Interviewer: The target is a glutaredoxin from Undibacterium: MRNLLVLLLIVGAAWYWKKGYGKNDISFDKTGSPTVVLFTAPQCGEHCQISVRFLRERGVPFEEKQVVLEDDNDSNTKLWKKYSSGQLPVTLIGNEKIMGNSKWDMIAALGQNFGDQYFTQAERTYFKKHFQADGKPKVALYGTDWCPSCAQLRTDFKDSQIDFVDIDVEKSGEFNQMTRVMEIPGYPATWFGYTRVHGTSIGDVKRAMSP

The starting minibinder is: MLSAEEFMEEIMEEFEEGEFEDYDEFFDYMEEEIAYYLKFNLGGDYEVEVEIEIDDFFDYYDNFIWAIKYALDFKGDELDDVGRGYRIRIRRIR

Predicted structure:
Amino acid sequence: MRNLLVLLLIVGAAWYWKKGYGKNDISFDKTGSPTVVLFTAPQCGEHCQISVRFLRERGVPFEEKQVVLEDDNDSNTKLWKKYSSGQLPVTLIGNEKIMGNSKWDMIAALGQNFGDQYFTQAERTYFKKHFQADGKPKVALYGTDWCPSCAQLRTDFKDSQIDFVDIDVEKSGEFNQMTRVMEIPGYPATWFGYTRVHGTSIGDVKRAMSP
Amino acid sequence: MLSAEEFMEEIMEEFEEGEFEDYDEFFDYMEEEIAYYLKFNLGGDYEVEVEIEIDDFFDYYDNFIWAIKYALDFKGDELDDVGRGYRIRIRRIR
């Protein structure tokens, strides 16, 4: 009886530790639902304020933790160093960690944890195209008919049997809004669901599809 | 780490000082600076090619700044970004 209780406690502790390993401790509420934590400091200036405004303008509930760079004993500074190597801002969204103020990294993390709840209406219009009717993510290619790298990527998708939405930015009738909202300076620009692909090769797209 | 705007400010300062004989020499300089930035910040080795249509450069400068921002945040194996008045190609060799 006593030895069985000790074994159950040891097994339970190991299972609890393994289950919690790698999770962000402070970006979940008491029910286990994802929350948003943003680390800032006054010295970060506009770089941090970009992330603050991004969250505020979208009505994202978040806790801002101001870091005191001069004080290693500050509780917010200790938390920040747990999640980063000295970058600011840092945003935690559930298990996602965003280093810096990248819009697309923030959008991907918000989408993965909350759906399109905190997206603008214009963003929802375009991101709806990035999903199948059953809600599964889909590759979306924003390109043109004159772009050689777009033509190559379309061929690579077909050869790899990757189903995709082919969006012609210049023939859409929405060029100015689409390029501004989706921040498309050139082509191709590719998403998988909420995730903007970092790069333009088939290998980069496949990597984004298999995180 | 330099922002895309800071990076381009430094590049344009070198261009304004008149050290380049022509635009092709300036583009070669920009290619080397992008490759150095990527190597210094991300490790590895990179081949970079930059093509700019000069008549369009100042008309599309804001778009080019966005393209540089994307290029300097390059985390993939290959980039071939084509826009009005420019093309940027990056390939990670290592």

Designer: All structures and binding outcomes here are computational predictions, and none has been measured.

Interviewer: Does N63S+V82I+G83A+Y86H hurt the binder's binding?

Designer: Yes, predicted binding suffers badly, so the starting design remains the parent. There, binder V82 lies against target W146 and pairs backbones with Y187, while binder Y86 hydrogen-bonds to the target backbone at P185 and G186. A shorter histidine might not reach, but the variant cannot be placed reliably, and no single change can be blamed.

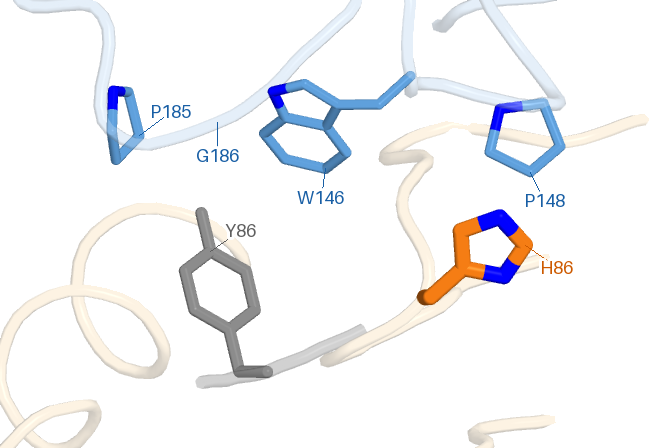
Y86H laid onto the parent's pose, with the old side chain gray, the new one orange, and target W146, P185 and G186 blue. In every panel, a dashed line is a polar contact in that particular model; the text follows the consensus of the predictions, so the two can differ.

Interviewer: If the Y70L+K75Y+E78I+D81Q variant were made, would it lose grip?

Designer: No, its predicted grip tightens greatly, and it becomes the parent. Binder I78 keeps the backbone pairing with target T200 and adds contacts with S201 and D204. Binder Q81 rests against target G186 and Y187, with its hydrogen bond moving from Y187 to P188. Binder L70 trades target R196 and V197 for P185, while Y75 only grazes target H198. Removing acidic side chains may ease packing against the target, though the credit cannot be divided.

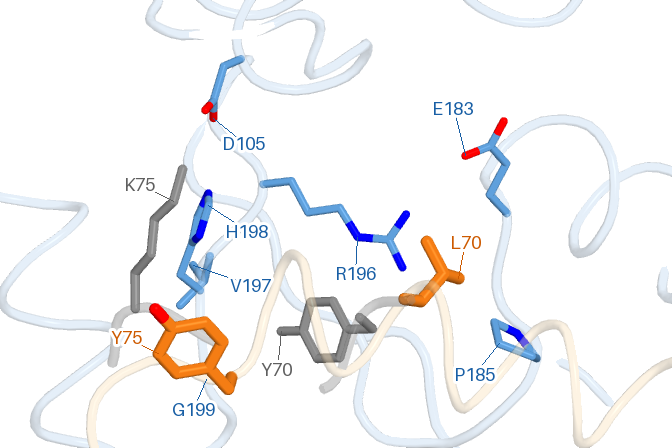
Y70L+K75Y near target P185, R196, V197 and H198.

Interviewer: Would you expect W66L+L70E+I78E+D80P to help this new parent engage the target?

Designer: No, it should hinder engagement severely, and no dependable complex emerges. In the parent, W66 spreads over target T179, R180, E183 and P185, a surface leucine probably covers less well. Binder D80 makes backbone hydrogen bonds to target S149 and T200, which proline, lacking an amide hydrogen, could disrupt.

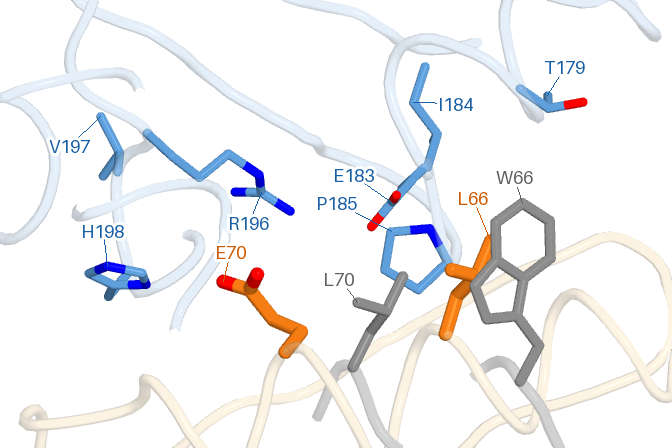
W66L+L70E near target T179, E183, P185 and R196.

Interviewer: Would D73N+Y75L+L79Y+R87N make the binder better?

Designer: Probably not; it looks far worse, and its predicted position is uncertain. The parent's D73 bonds through its backbone to target H198. Binder Y75 and L79 only brush the target, and R87 has no lasting partner there. These sparse contacts do not explain so large a drop.

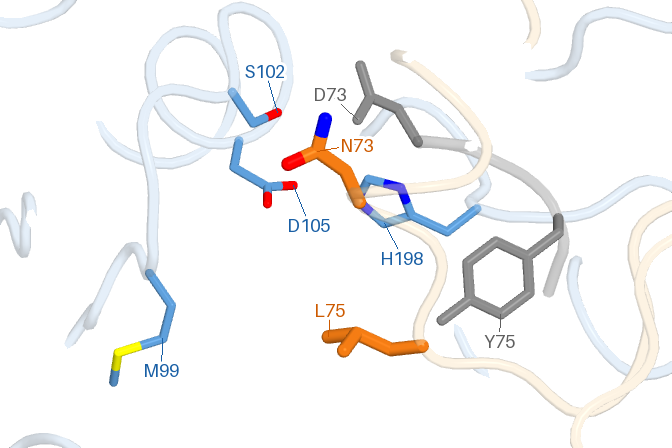
D73N+Y75L near target S102, D105 and H198.

Interviewer: Does I54K+I78E hurt binding?

Designer: Yes, predicted binding weakens. Binder position 54 makes no persistent target contact either way. Binder E78 retains target T200 and S201 but loses the bond to D204. Binder Q81 also loses its bond to target P188, although R84 gains contact with target W146. Glutamate may be unwelcome beside the acidic D204, but I54K could matter too.

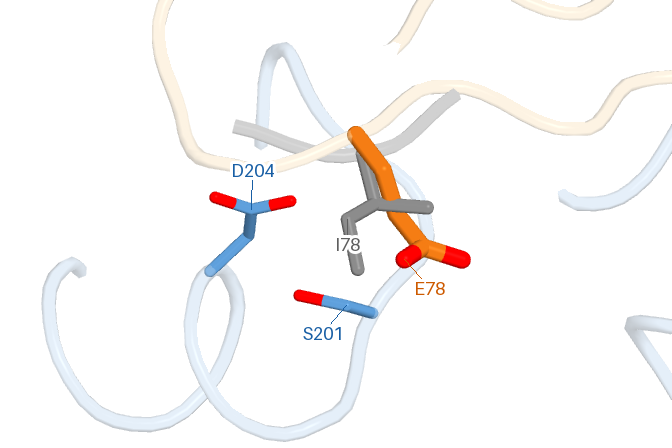
I78E near target S201 and D204.

Interviewer: Would a Q81T+V82F variant lose grip?

Designer: Yes, its modelled grip loosens sharply. Binder T81 touches target P185 and G186 but lacks glutamine's contacts with Y187 and P188. Binder F82 keeps target W146 and the Y187 backbone pairing, yet loses C147. Contacts also disappear at binder D73, D77 and I78, suggesting that the shorter threonine, the bulkier ring or both shift how the binder sits.

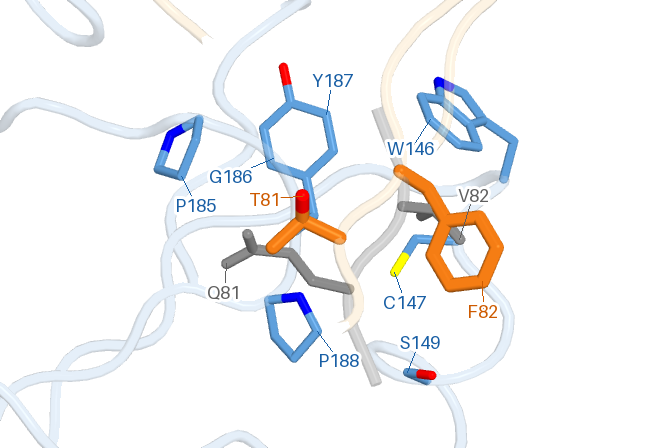
Q81T+V82F near target W146, C147, Y187 and P188.

Interviewer: Would you expect D77E+I78E to help engagement?

Designer: No, it is expected to hinder it. Binder E77 keeps the salt bridge to target R207 and adds packing there, but remains near the like-charged D204. Binder E78 holds target T200 while losing S201 and D204, and binder N63 and Q81 also shed contacts. Extra negative charge near target D204 is again a plausible cost.

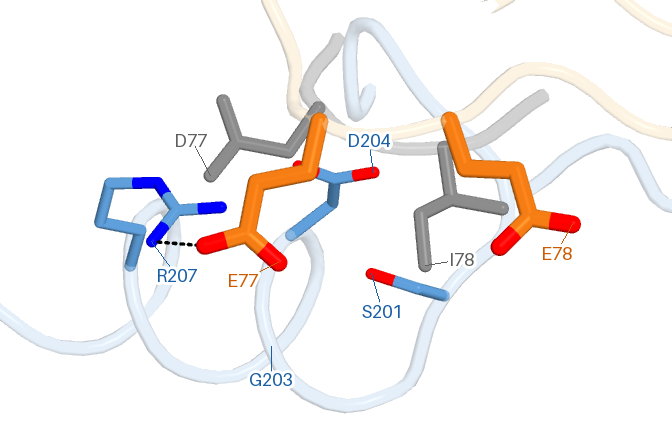
D77E+I78E near target S201, D204 and R207.

Interviewer: Would D77N+L79K make the binder better?

Designer: Probably not; the prediction is much worse and gives no trustworthy arrangement. Neutral asparagine cannot reproduce the salt bridge between binder D77 and target R207. Lysine adds positive charge where binder L79 only skims target T200. Either change could be responsible.

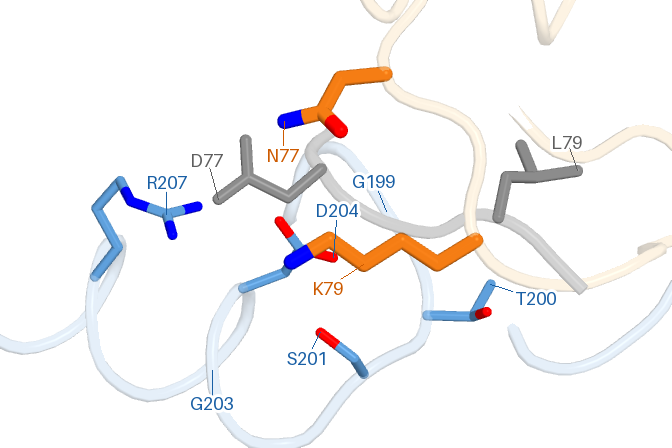
D77N+L79K laid onto the parent's pose, near target T200, D204 and R207.

Interviewer: Does F74W+R87K hurt binding?

Designer: Yes, computed binding falls steeply, leaving the binder's placement unresolved. The parent's F74 leans on target H198, and tryptophan may be too large for that spot. Binder R87 has no stable target contact, but its replacement could still affect the fold.

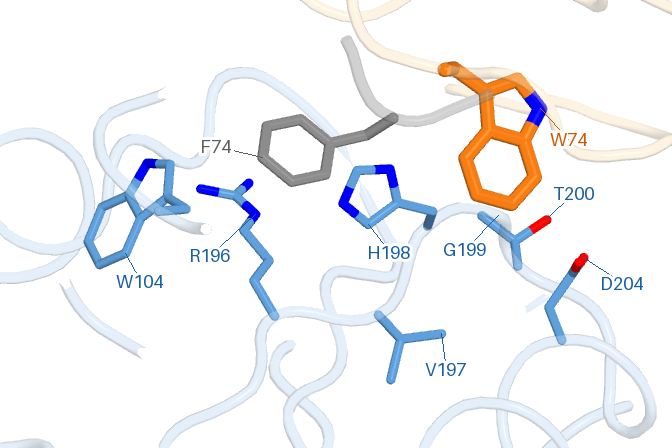
F74W laid onto the parent's pose, near target V197, H198 and G199.

Interviewer: If W66D+I78E were made, would it lose grip?

Designer: Yes, its predicted grip loosens. Binder D66 keeps target P185 but gives up T179, R180 and E183. Binder E78 retains isoleucine's contacts this time, while F74 loses target H198 and Q81 loses target P188. The missing aromatic surface is a likely contributor, though it is not tested alone.

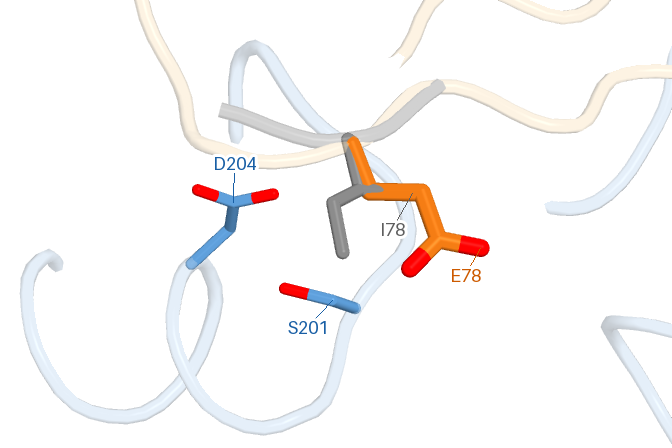
I78E beside target S201 and D204.

Interviewer: Would you expect D73S+I78L+V82P+R87S to help engagement?

Designer: No, modelled engagement is far poorer, with no reliable binding geometry. The parent's V82 nestles against target W146 and C147 and pairs backbones with Y187. Proline cannot donate a backbone hydrogen bond and suits strands poorly, making it a natural suspect among these changes.

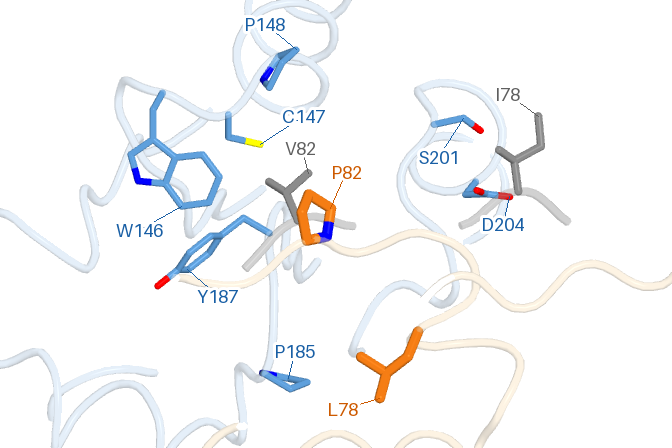
I78L+V82P near target W146, C147, Y187 and S201.

Interviewer: Would F74M+D80S make the binder better?

Designer: Probably not; it looks much worse, and the prediction does not settle on a complex. Flexible methionine replaces the ring lying on target H198, and serine may not reproduce binder D80's side-chain hydrogen bond to target S149. Both explanations are inferred from the parent.

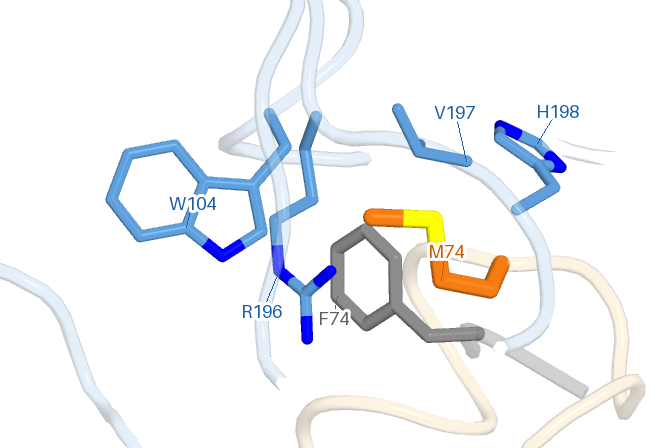
F74M near target W104, R196, V197 and H198.

Interviewer: Does L79R+R84H hurt binding?

Designer: Yes, it is predicted to hurt a great deal. Both positions make only glancing contact before and after, so they explain little directly. Elsewhere, binder L70 leaves target P185, and binder D73 and D77 lose backbone bonds to target H198 and D204. New contacts, including binder F74 with target V197, apparently do not compensate.

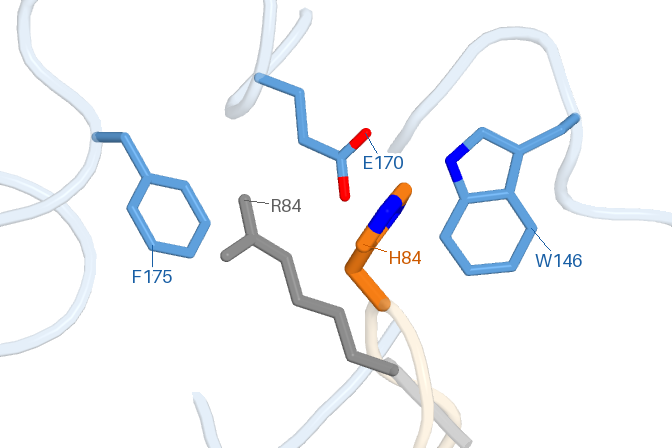
R84H near target W146, E170 and F175.

Interviewer: Would an E19D+L70W variant lose grip?

Designer: No, its predicted grip tightens, and it becomes the parent. Where binder L70 reaches only target P185, W70 also covers A189, W191 and R196. Binder D73 gains a salt bridge to target R196, and Y60 meets target F175. Binder N63 switches from target P185 to I184, while I78 loses target S201. The broad indole probably fills this largely nonpolar patch better. Binder position 19 forms no steady contact, although its effect is not separated out.

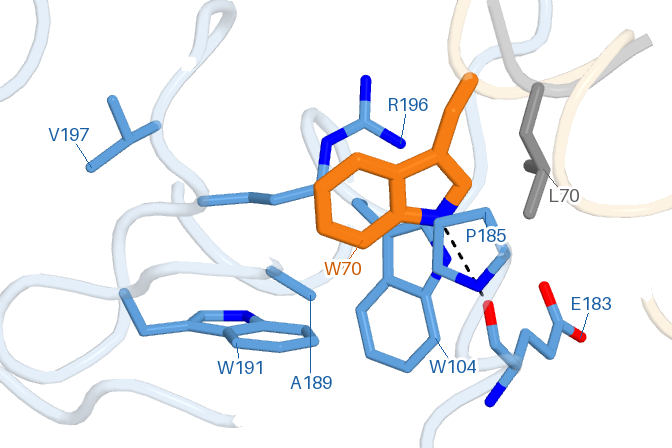
L70W near target P185, A189, W191 and R196.

Interviewer: Would you expect I78E+Q81T to help this parent engage the target?

Designer: No, predicted engagement drops sharply. Binder E78 still pairs with target T200. Binder T81 bonds to the backbone of target Y187, but loses glutamine's bond to P188 and its packing along P185, G186 and Y187. Binder Y60, N63 and A67 lose contacts too. Threonine may be too short here, and the added charge may contribute.

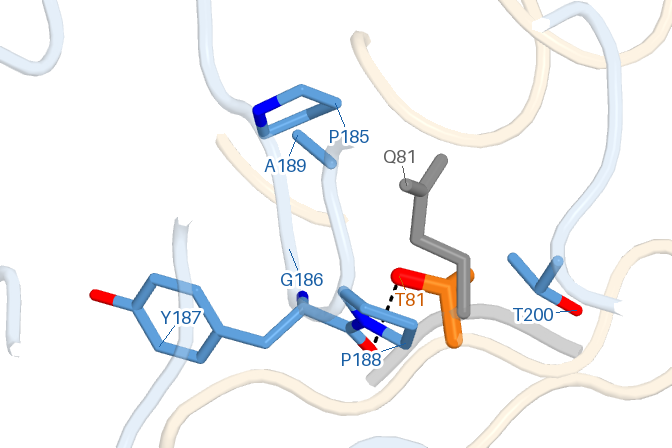
Q81T near target P185, G186, Y187 and P188.

Interviewer: Which design comes out best overall?

Designer: The one carrying E19D+Y70W+K75Y+E78I+D81Q relative to the start. It is predicted to bind far better, with a confidently modelled interface. Its sequence is: MLSAEEFMEEIMEEFEEGDFEDYDEFFDYMEEEIAYYLKFNLGGDYEVEVEIEIDDFFDYYDNFIWAIKWALDFYGDILDQVGRGYRIRIRRIR

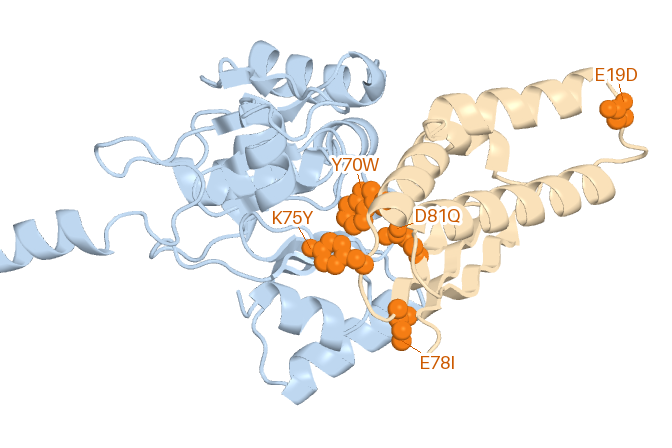
The final complex, with the target pale blue, the binder pale orange and side chains that differ from the start as orange spheres.

Interviewer: What does this target want from a binder?

Designer: The predictions favor a strand that pairs backbones with target T200 and Y187, beside a helix that covers target P185. On the binder's strand, they favor nonpolar I78, D80 bonding to target S149, a long, neutral Q81 reaching target P188, and compact V82 against target W146 and C147. On its helix, they favor large aromatics at 66 and 70, with acidic D73 facing target R196. In the connecting loop, binder F74 rests on target H198 and D77 pairs with target R207.

They disfavor designs with proline in that strand, glutamate at binder position 78, threonine at 81 or a smaller residue at 66. Because the changes always come in groups, each preference remains an inference.